Designing a minibinder for a Gordonia tail assembly chaperone

Target, the tail assembly chaperone (possibly one domain of it): MPKIIKLGSTDDHLITLPIPVGGGKVVEVTMPTMDWMDPDVVDAYNEFVADITKRAAEFDEWQEAVAAHAKAVAEFEKDPENAPKPGRKPAAKPPHDPEDLNVSPKTFQLRWLKHFCSDAEWEQVQRIPSGLANEIFQAINGAGEEITEGESSGSADS

Starting binder: SQAAYYIAINNKFNIRYTLARLKKAGGGSKEMKEVEEAVEELVKSVDPDKNKKKLKRLKKLVKDLRKEVDKGEDMDETMIKIKAAARKAV

Backbone model:
Amino acid sequence: MPKIIKLGSTDDHLITLPIPVGGGKVVEVTMPTMDWMDPDVVDAYNEFVADITKRAAEFDEWQEAVAAHAKAVAEFEKDPENAPKPGRKPAAKPPHDPEDLNVSPKTFQLRWLKHFCSDAEWEQVQRIPSGLANEIFQAINGAGEEITEGESSGSADS
Amino acid sequence: SQAAYYIAINNKFNIRYTLARLKKAGGGSKEMKEVEEAVEELVKSVDPDKNKKKLKRLKKLVKDLRKEVDKGEDMDETMIKIKAAARKAV
């Protein structure tokens, strides 16, 4: 008979986040922790990150080229007889708007929740403070204090 | 692990975000501390053995940036180098 190996279940790795969204209201979000995340959610998040990363790298390469060209121009202006002529000037406009690339940590941290709440809940959750967003992100990555286990299930009560 | 990967990604973008804030502020002491804290979080979140040279360079660049902030000097070249060094960490 073939051996049967017990495997873990995603249902054993769900967390529930009671997110205070203001006005005494709590939005409750239930989701897997990071290592047990739905693959389609991971793929969507990776596309989001890859797009921003690519655009940031293109902007940084342009910015490096602008700085290098300015330095070459300055060296040539100091000693036009001996300094090498500067190369072609980079494009005058950056390839991307830097404001679109300076995304707050809160944006990356909360993006996971979009997949596990209604549109109305997502609107509310997006408005929470950055400190709370960071706590949520730590909980999704396996940190955080469980609030339902603090009560004595200890043998002293039995 | 998958969690460690996303923590490092968050920390790399936080460095970029804090540098932009420091530049907008014109070199504030509070904003410089935020950059230092963001770099420290990246350092904690990556494998030191795989990144030894990269982290040493990153830490030096942050010290250089602190000096530029304290003296009111131009920060742009050092900020570019910090972003490049942080991007290379694995």

All structures and outcomes here are computed rather than measured, with each change judged by how a prediction rates the modelled interface.

1. What happens on changing the binder's lysine 83 to glutamine? Lys83, on helix 4, forms a salt bridge with target Asp60 and a hydrogen bond with target Gln63. Result: The variant comes out ahead in the prediction and is carried forward. Gln83 hydrogen-bonds to both partners, and binder Arg87 gains packing against target Ala56. A neutral amide may suffice because the binder's Arg16 and Arg87 already offer Asp60 positive charge.

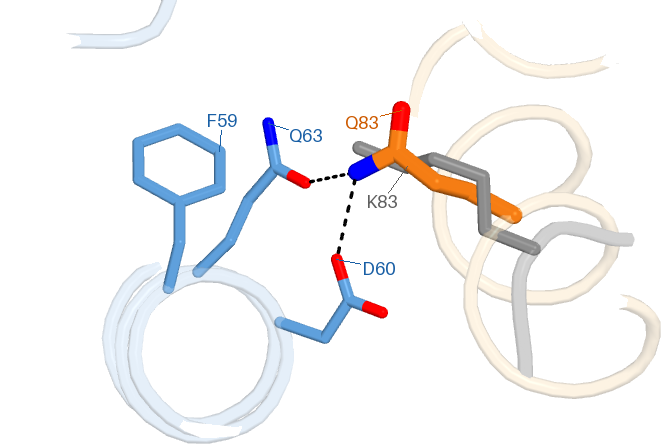
Lysine 83 to glutamine near target Phe59, Asp60 and Gln63, with the old side chain gray, the new one orange and target residues blue. Each close-up shows one of several predicted models, with close polar atoms joined by dashes; only those that persist from model to model count as bonds in the text.

2. What about alanine 84 to valine, next along the binder helix? Ala84 only grazes target Asp60 and Glu64. Result: Predicted affinity is about the same, so alanine stays. Valine packs against both residues, but binder Phe13 loses contact with target Ala56. Extra hydrocarbon probably earns little against an acidic surface.

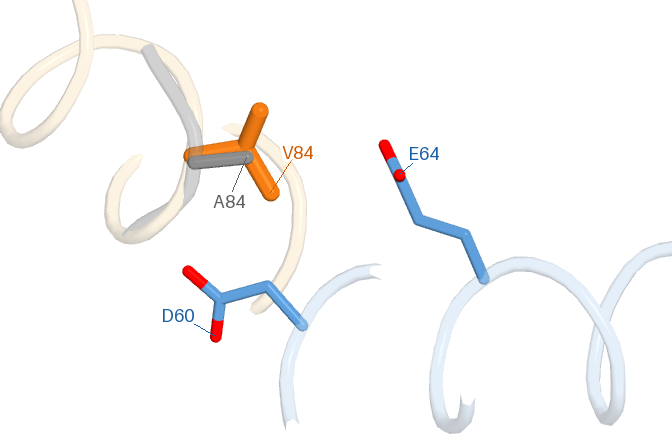
Alanine 84 to valine beside target Asp60 and Glu64.

3. How does the binder fare with arginine 16 to asparagine, tyrosine 17 to arginine and glutamate 77 to glutamine? On helix 1, Arg16 touches target Ala56 and pairs with Asp60, while Tyr17 lies against the target's Val103, Ser104 and Pro105. Glu77 has no lasting target contact. Result: The variant falls far behind in the prediction and is dropped. It cannot be placed confidently on the target. Losing a salt bridge and an aromatic ring together is a plausible cause.

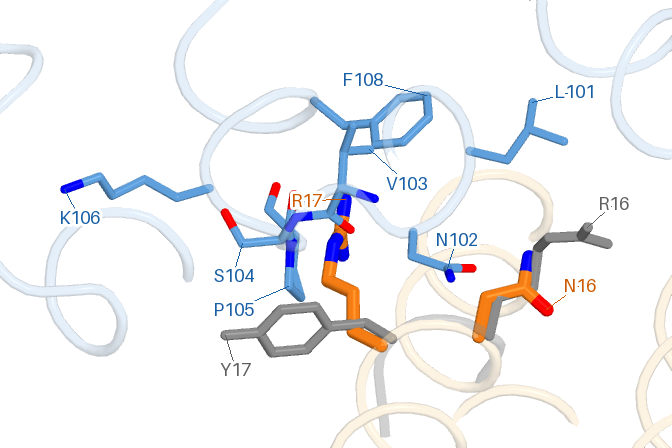
Tyrosine 17 to arginine and arginine 16 to asparagine, overlaid on the earlier pose near target Leu101 to Lys106.

4. What if the binder's tyrosine 17 to arginine comes with glutamine 83 to aspartate and arginine 87 to threonine? Tyr17 covers target Val103 to Pro105, and Gln83 bonds to target Asp60 and Gln63. Arg87 lies along the target's Ala56, Ala57 and Asp60, forming a salt bridge with the last. Result: Predicted affinity decreases sharply, and the set is discarded. Again no reliable pose emerges. Besides removing the ring, these changes make helix 4 more negative, which probably suits Asp60 poorly.

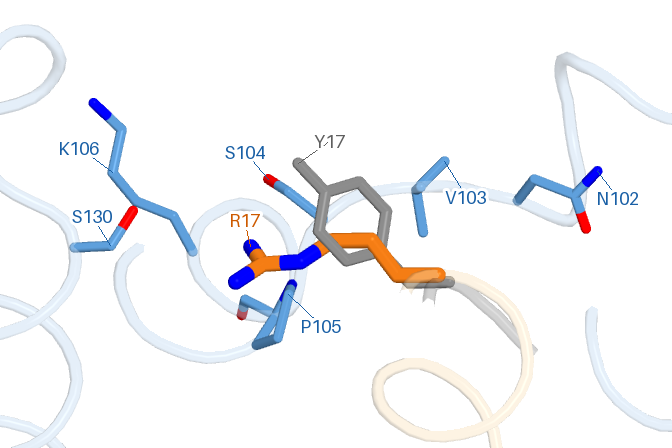
Tyrosine 17 to arginine, overlaid on the earlier pose near target Asn102 to Lys106.

5. What follows from phenylalanine 13 to tyrosine, arginine 16 to glutamine and alanine 20 to isoleucine in the binder? Phe13 nestles among target Ile52, Ala56 and Phe108, Arg16 pairs with target Asp60, and Ala20 touches target Asn102. Result: The combination is predicted to be very harmful and is not kept. The binder's placement becomes uncertain. A hydroxyl in a nonpolar patch, a lost charge or crowding at position 20 could each contribute.

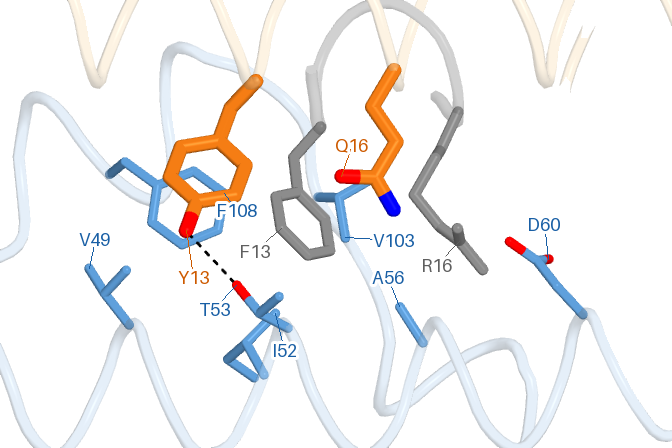
Phenylalanine 13 to tyrosine and arginine 16 to glutamine near target Ile52, Ala56, Asp60 and Phe108.

6. How do the binder changes lysine 54 to arginine, methionine 75 to isoleucine and glutamine 83 to asparagine compare? Of the old residues, only Gln83 steadily contacts the target, at Asp60 and Gln63. Result: The variant comes out behind in the prediction, so Gln83 stays. Asn83 just brushes Asp60, and the binder's Phe13, Tyr17 and Arg87 each lose some packing. The shorter amide may lack reach, though the other changes could act through the fold.

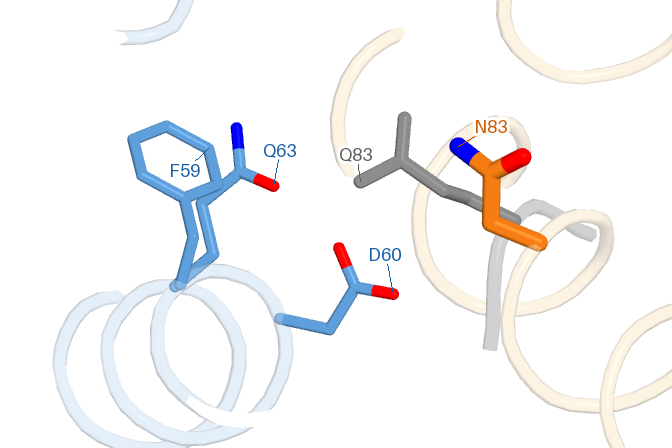
Glutamine 83 to asparagine near target Phe59, Asp60 and Gln63.

7. What is the effect of the binder's lysine 12 to alanine, isoleucine 15 to valine and methionine 79 to isoleucine? None of these residues holds a steady contact with the target. Result: Predicted affinity increases, and all three changes join the best design so far. The new residues also stay clear of the target, while binder Ala84 now rests on target Asp60. The contacts offer little explanation for the gain.

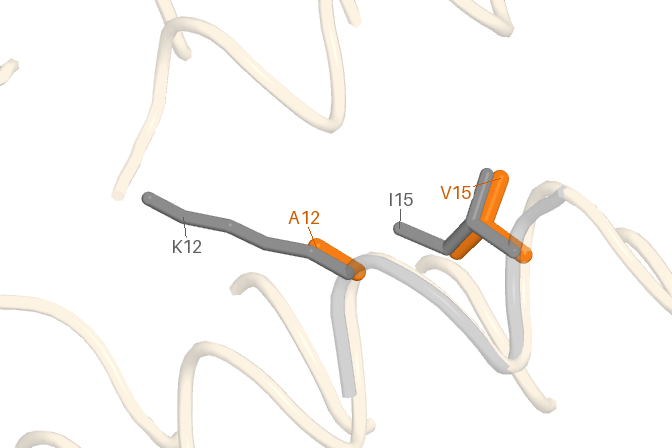
Lysine 12 to alanine and isoleucine 15 to valine, with no target residue near enough to draw.

8. What comes of tyrosine 6 to arginine, asparagine 14 to glycine and isoleucine 80 to leucine in the binder? Tyr6, on helix 1, contacts target Tyr45 and Trp112 and hydrogen-bonds to Asn46. Asn14 touches target Pro105, and Ile80 meets target Gln63 and Glu64. Result: The set is predicted to stabilize the complex and is carried forward. Arg6 lies against target Met34 and Tyr45 and hydrogen-bonds to Asn141. Gly14 scarcely reaches Pro105, and Leu80 keeps Gln63. Binder Asn10 gains hydrogen bonds to target Gln109 and the Pro105 backbone, and binder Lys88 pairs with Glu64. These gains apparently outweigh losses that include Gln83's hydrogen bonds, but no single change can take the credit.

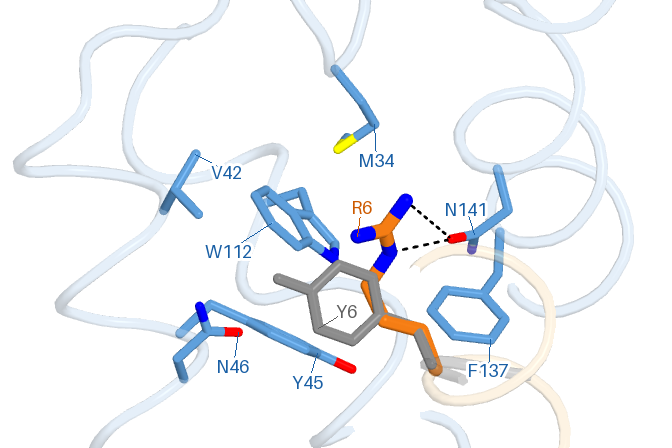
Tyrosine 6 to arginine among target Met34, Tyr45, Asn46, Trp112 and Asn141.

9. What does the binder's tyrosine 17 to proline do alone? Tyr17 spreads over target Val103, Ser104 and Pro105. Result: The change is predicted to destabilize the complex severely, and tyrosine stays. Pro17 makes only glancing contact, binder Asn10 loses its bond to Pro105, and binder Ala20 leaves target Asn102. Proline offers less surface than tyrosine and probably distorts the helix too.

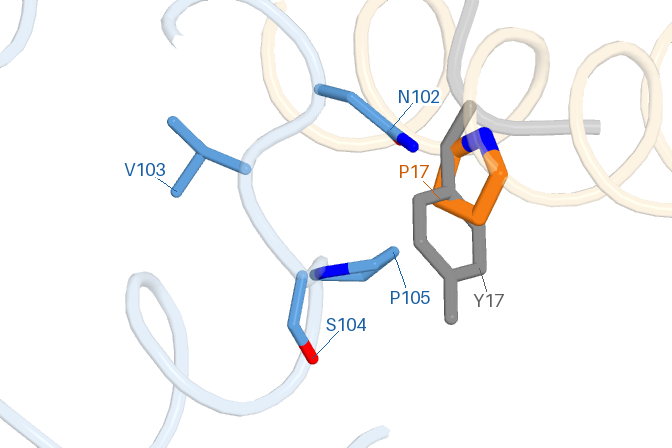
Tyrosine 17 to proline beside target Asn102 to Pro105.

10. And the binder's isoleucine 9 to lysine? Ile9 sits against target Val49. Result: The change is predicted to be harmless but brings no gain, so isoleucine stays. Lys9 keeps the Val49 contact, although binder Phe13 slips off target Ala56. Lysine's hydrocarbon stem can probably do the packing while its charge stays in water.

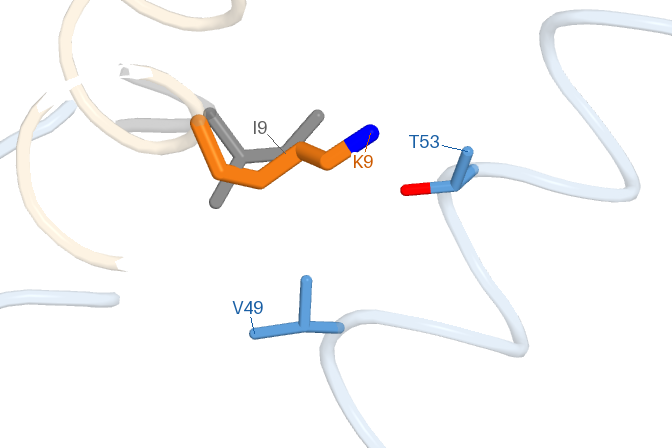
Isoleucine 9 to lysine near target Val49 and Thr53.

11. How does the binder respond to isoleucine 7 to arginine, alanine 84 to glutamate and arginine 87 to isoleucine? Ile7 touches target Asn141, Ala84 rests on target Asp60, and Arg87 spans target Ala56, Ala57 and Asp60. Result: Predicted affinity drops steeply, and the changes are set aside. Arg7 only skims the target, Ile87 loses hold of it, and Glu84 sits close to the like charge of target Glu64. Trading a salt bridge for repulsion likely hurts, and binder Asn10 also loses its hydrogen bonds.

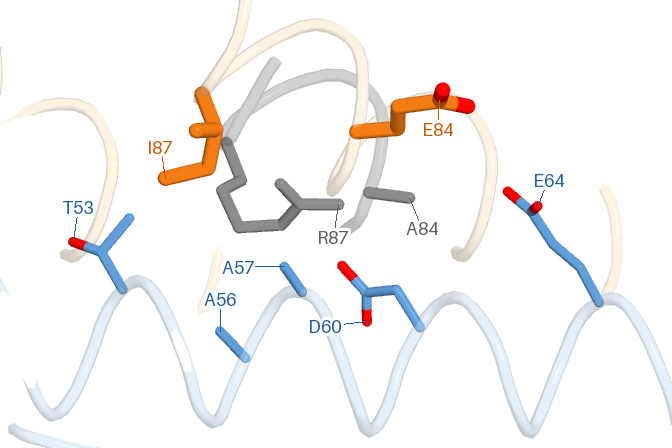
Arginine 87 to isoleucine and alanine 84 to glutamate near target Ala56, Ala57, Asp60 and Glu64.

12. What about isoleucine 7 to serine, tyrosine 17 to phenylalanine and arginine 87 to asparagine in the binder? Ile7 meets target Asn141, Tyr17 covers target Val103 to Pro105, and Arg87 pairs with target Asp60. Result: This variant trails by a wide margin in the prediction and is dropped. Ser7 hydrogen-bonds to Asn141, and Phe17 keeps Ser104 and Pro105 but not Val103. Asn87 hardly reaches the target, and binder Asn10's hydrogen bonds disappear. Losing Arg87 may matter, but its share cannot be separated.

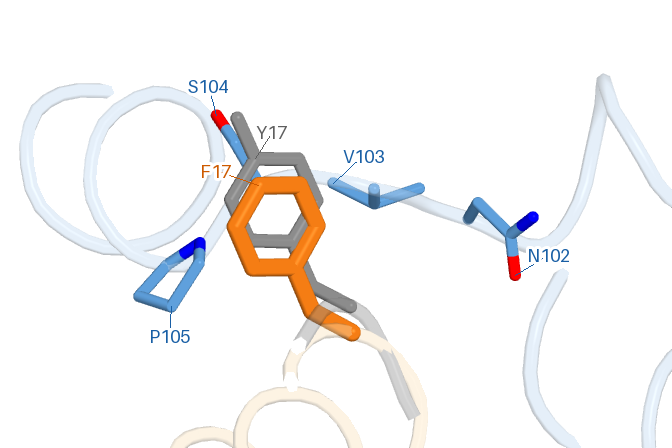
Tyrosine 17 to phenylalanine beside target Asn102 to Pro105.

13. What happens with just the binder's arginine 6 to glutamine? Arg6 contacts target Met34 and Tyr45 and hydrogen-bonds to Asn141. Result: The change is predicted to be strongly harmful, so arginine stays. Gln6 packs against target Tyr45 and Trp112 but gives up Met34 and Asn141, and binder Asn10 loses its hydrogen bonds. Arginine's reach to Asn141 may help seat helix 1 where Asn10 can make those bonds.

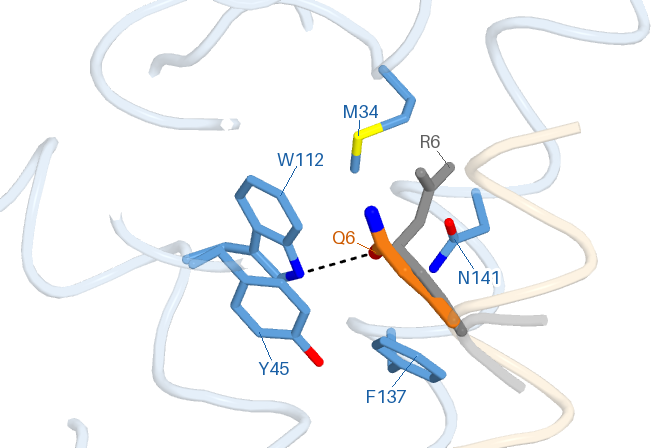
Arginine 6 to glutamine among target Met34, Tyr45, Trp112 and Asn141.

14. How do phenylalanine 13 to asparagine, alanine 84 to glycine and arginine 87 to glutamine affect the binder? Phe13 contacts target Ile52, Thr53, Ala56 and Phe108, while Ala84 and Arg87 both meet target Asp60. Result: Predicted affinity decreases greatly, and none is kept. Asn13 retains Phe108 and bonds to the target's Val103 backbone, but Gly84 and Gln87 lose Asp60. The new hydrogen bond probably cannot repay the lost packing and charge pairing.

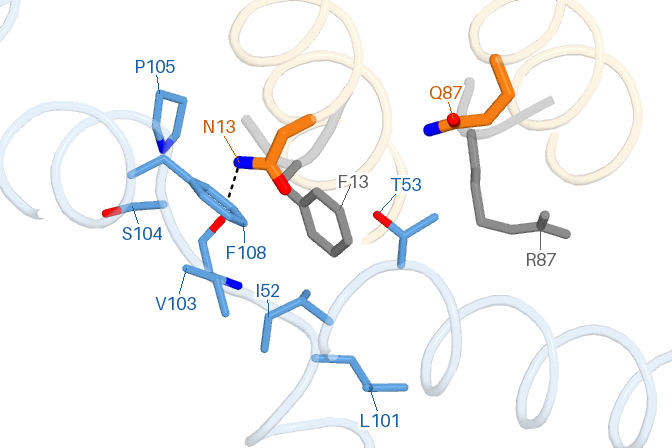
Phenylalanine 13 to asparagine and arginine 87 to glutamine, with target Ile52, Thr53, Val103 and Phe108.

15. What if the binder takes isoleucine 9 to aspartate, arginine 16 to serine and leucine 80 to glutamate? Ile9 touches target Val49, Arg16 meets target Asp60 and Leu101, and Leu80 touches target Gln63. Result: The variant ends up far behind in the prediction and is discarded. The binder shifts position, and none of the new residues keeps a steady target contact. Lost packing and a more negative charge facing an acidic helix are likely contributors.

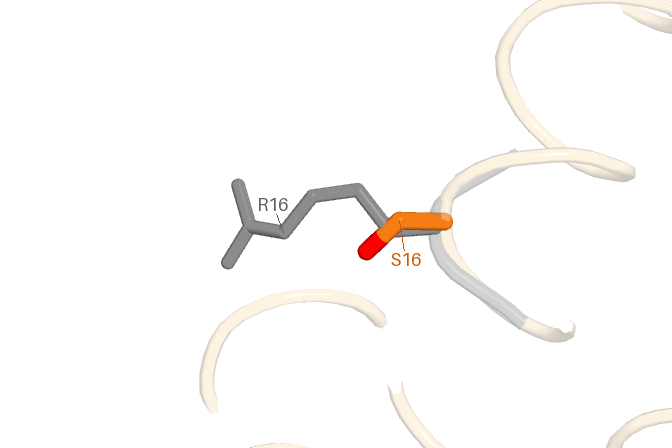
Arginine 16 to serine, with the old binder overlaid on the new pose and no target residue near enough to draw.

16. What comes of the binder's serine 1 to valine, arginine 6 to proline and phenylalanine 13 to methionine? Ser1 grazes target Glu145, Arg6 meets target Met34, Tyr45 and Asn141, and Phe13 fills the patch around target Ile52 and Phe108. Result: The set is predicted to destabilize the complex markedly and is dropped. Val1 has no stable contact, Pro6 keeps only Tyr45, and Met13 only Phe108. Binder Asn10's hydrogen bonds go too. Helix 1 seems to lose its grip at several points.

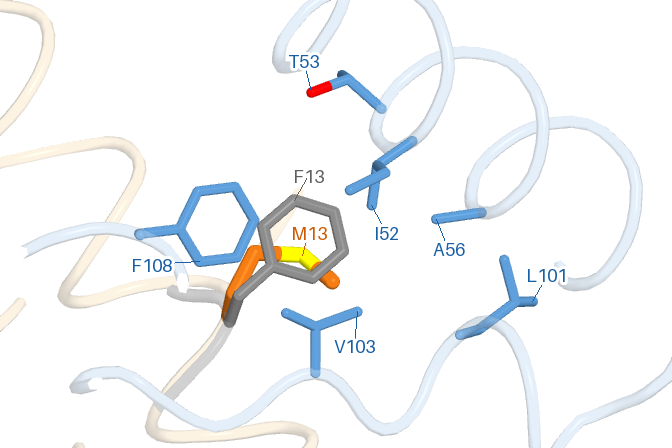
Phenylalanine 13 to methionine near target Ile52, Thr53, Ala56 and Phe108.

17. How does the binder fare with alanine 3 to glycine, phenylalanine 13 to methionine and arginine 87 to lysine? Ala3 touches target Asn141, Phe13 contacts target Ile52, Thr53, Ala56 and Phe108, and Arg87 pairs with target Asp60. Result: Predicted affinity falls a long way, and the best design so far stands. Gly3 barely meets Asn141, and Met13 loses Ile52 and Ala56. Lys87 merely brushes target Ala57 and forms no salt bridge. Shape appears to matter as well as chemical class, though the changes are not separated.

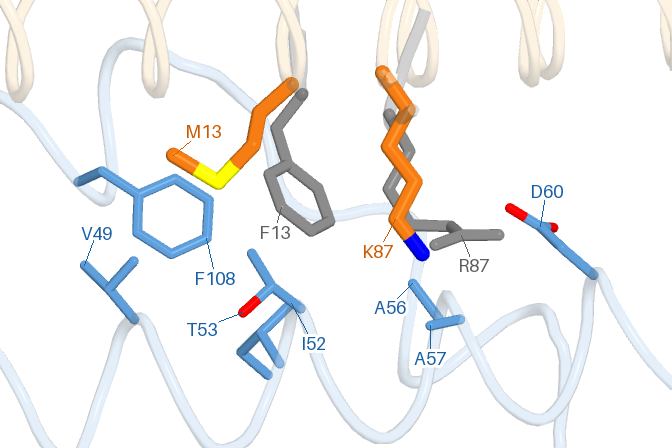
Phenylalanine 13 to methionine and arginine 87 to lysine near target Ile52, Ala56, Ala57, Asp60 and Phe108.

The best design overall comes from step 8 and carries the changes of steps 1, 7 and 8. It comes out far ahead of the start in the prediction, with a confidently modelled interface.

Final binder: SQAAYRIAINNAFGVRYTLARLKKAGGGSKEMKEVEEAVEELVKSVDPDKNKKKLKRLKKLVKDLRKEVDKGEDMDETILKIQAAARKAV

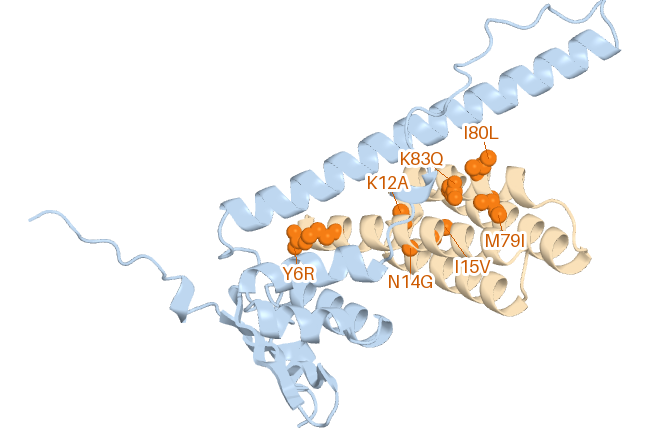
The final complex, with the target pale blue, the binder pale orange and side chains that differ from the start as orange spheres.

For this target, the predictions favor a binder whose helix 1 carries most of the interface. They favor the long Arg6, reaching target Met34, Tyr45 and Asn141, and the polar Asn10, bonding to target Pro105 and Gln109. Aromatic rings suit position 13, where phenylalanine meets target Ile52 and Phe108, and position 17, where tyrosine covers target Val103 to Pro105. Single changes support Arg6 and Tyr17, whereas the case for Phe13 rests on combined changes. Position 9 accepts isoleucine or lysine.

Opposite the target's acidic Asp60 and Glu64, the predictions favor positive charge from the binder's Arg16, Arg87 and Lys88, with alanine or valine at 84. Every variant replacing Arg16 or Arg87 falls far behind, though always with other changes. The predictions advise against acidic side chains facing this patch, proline within helix 1, and smaller residues in place of the binder's contacting arginines and aromatic rings.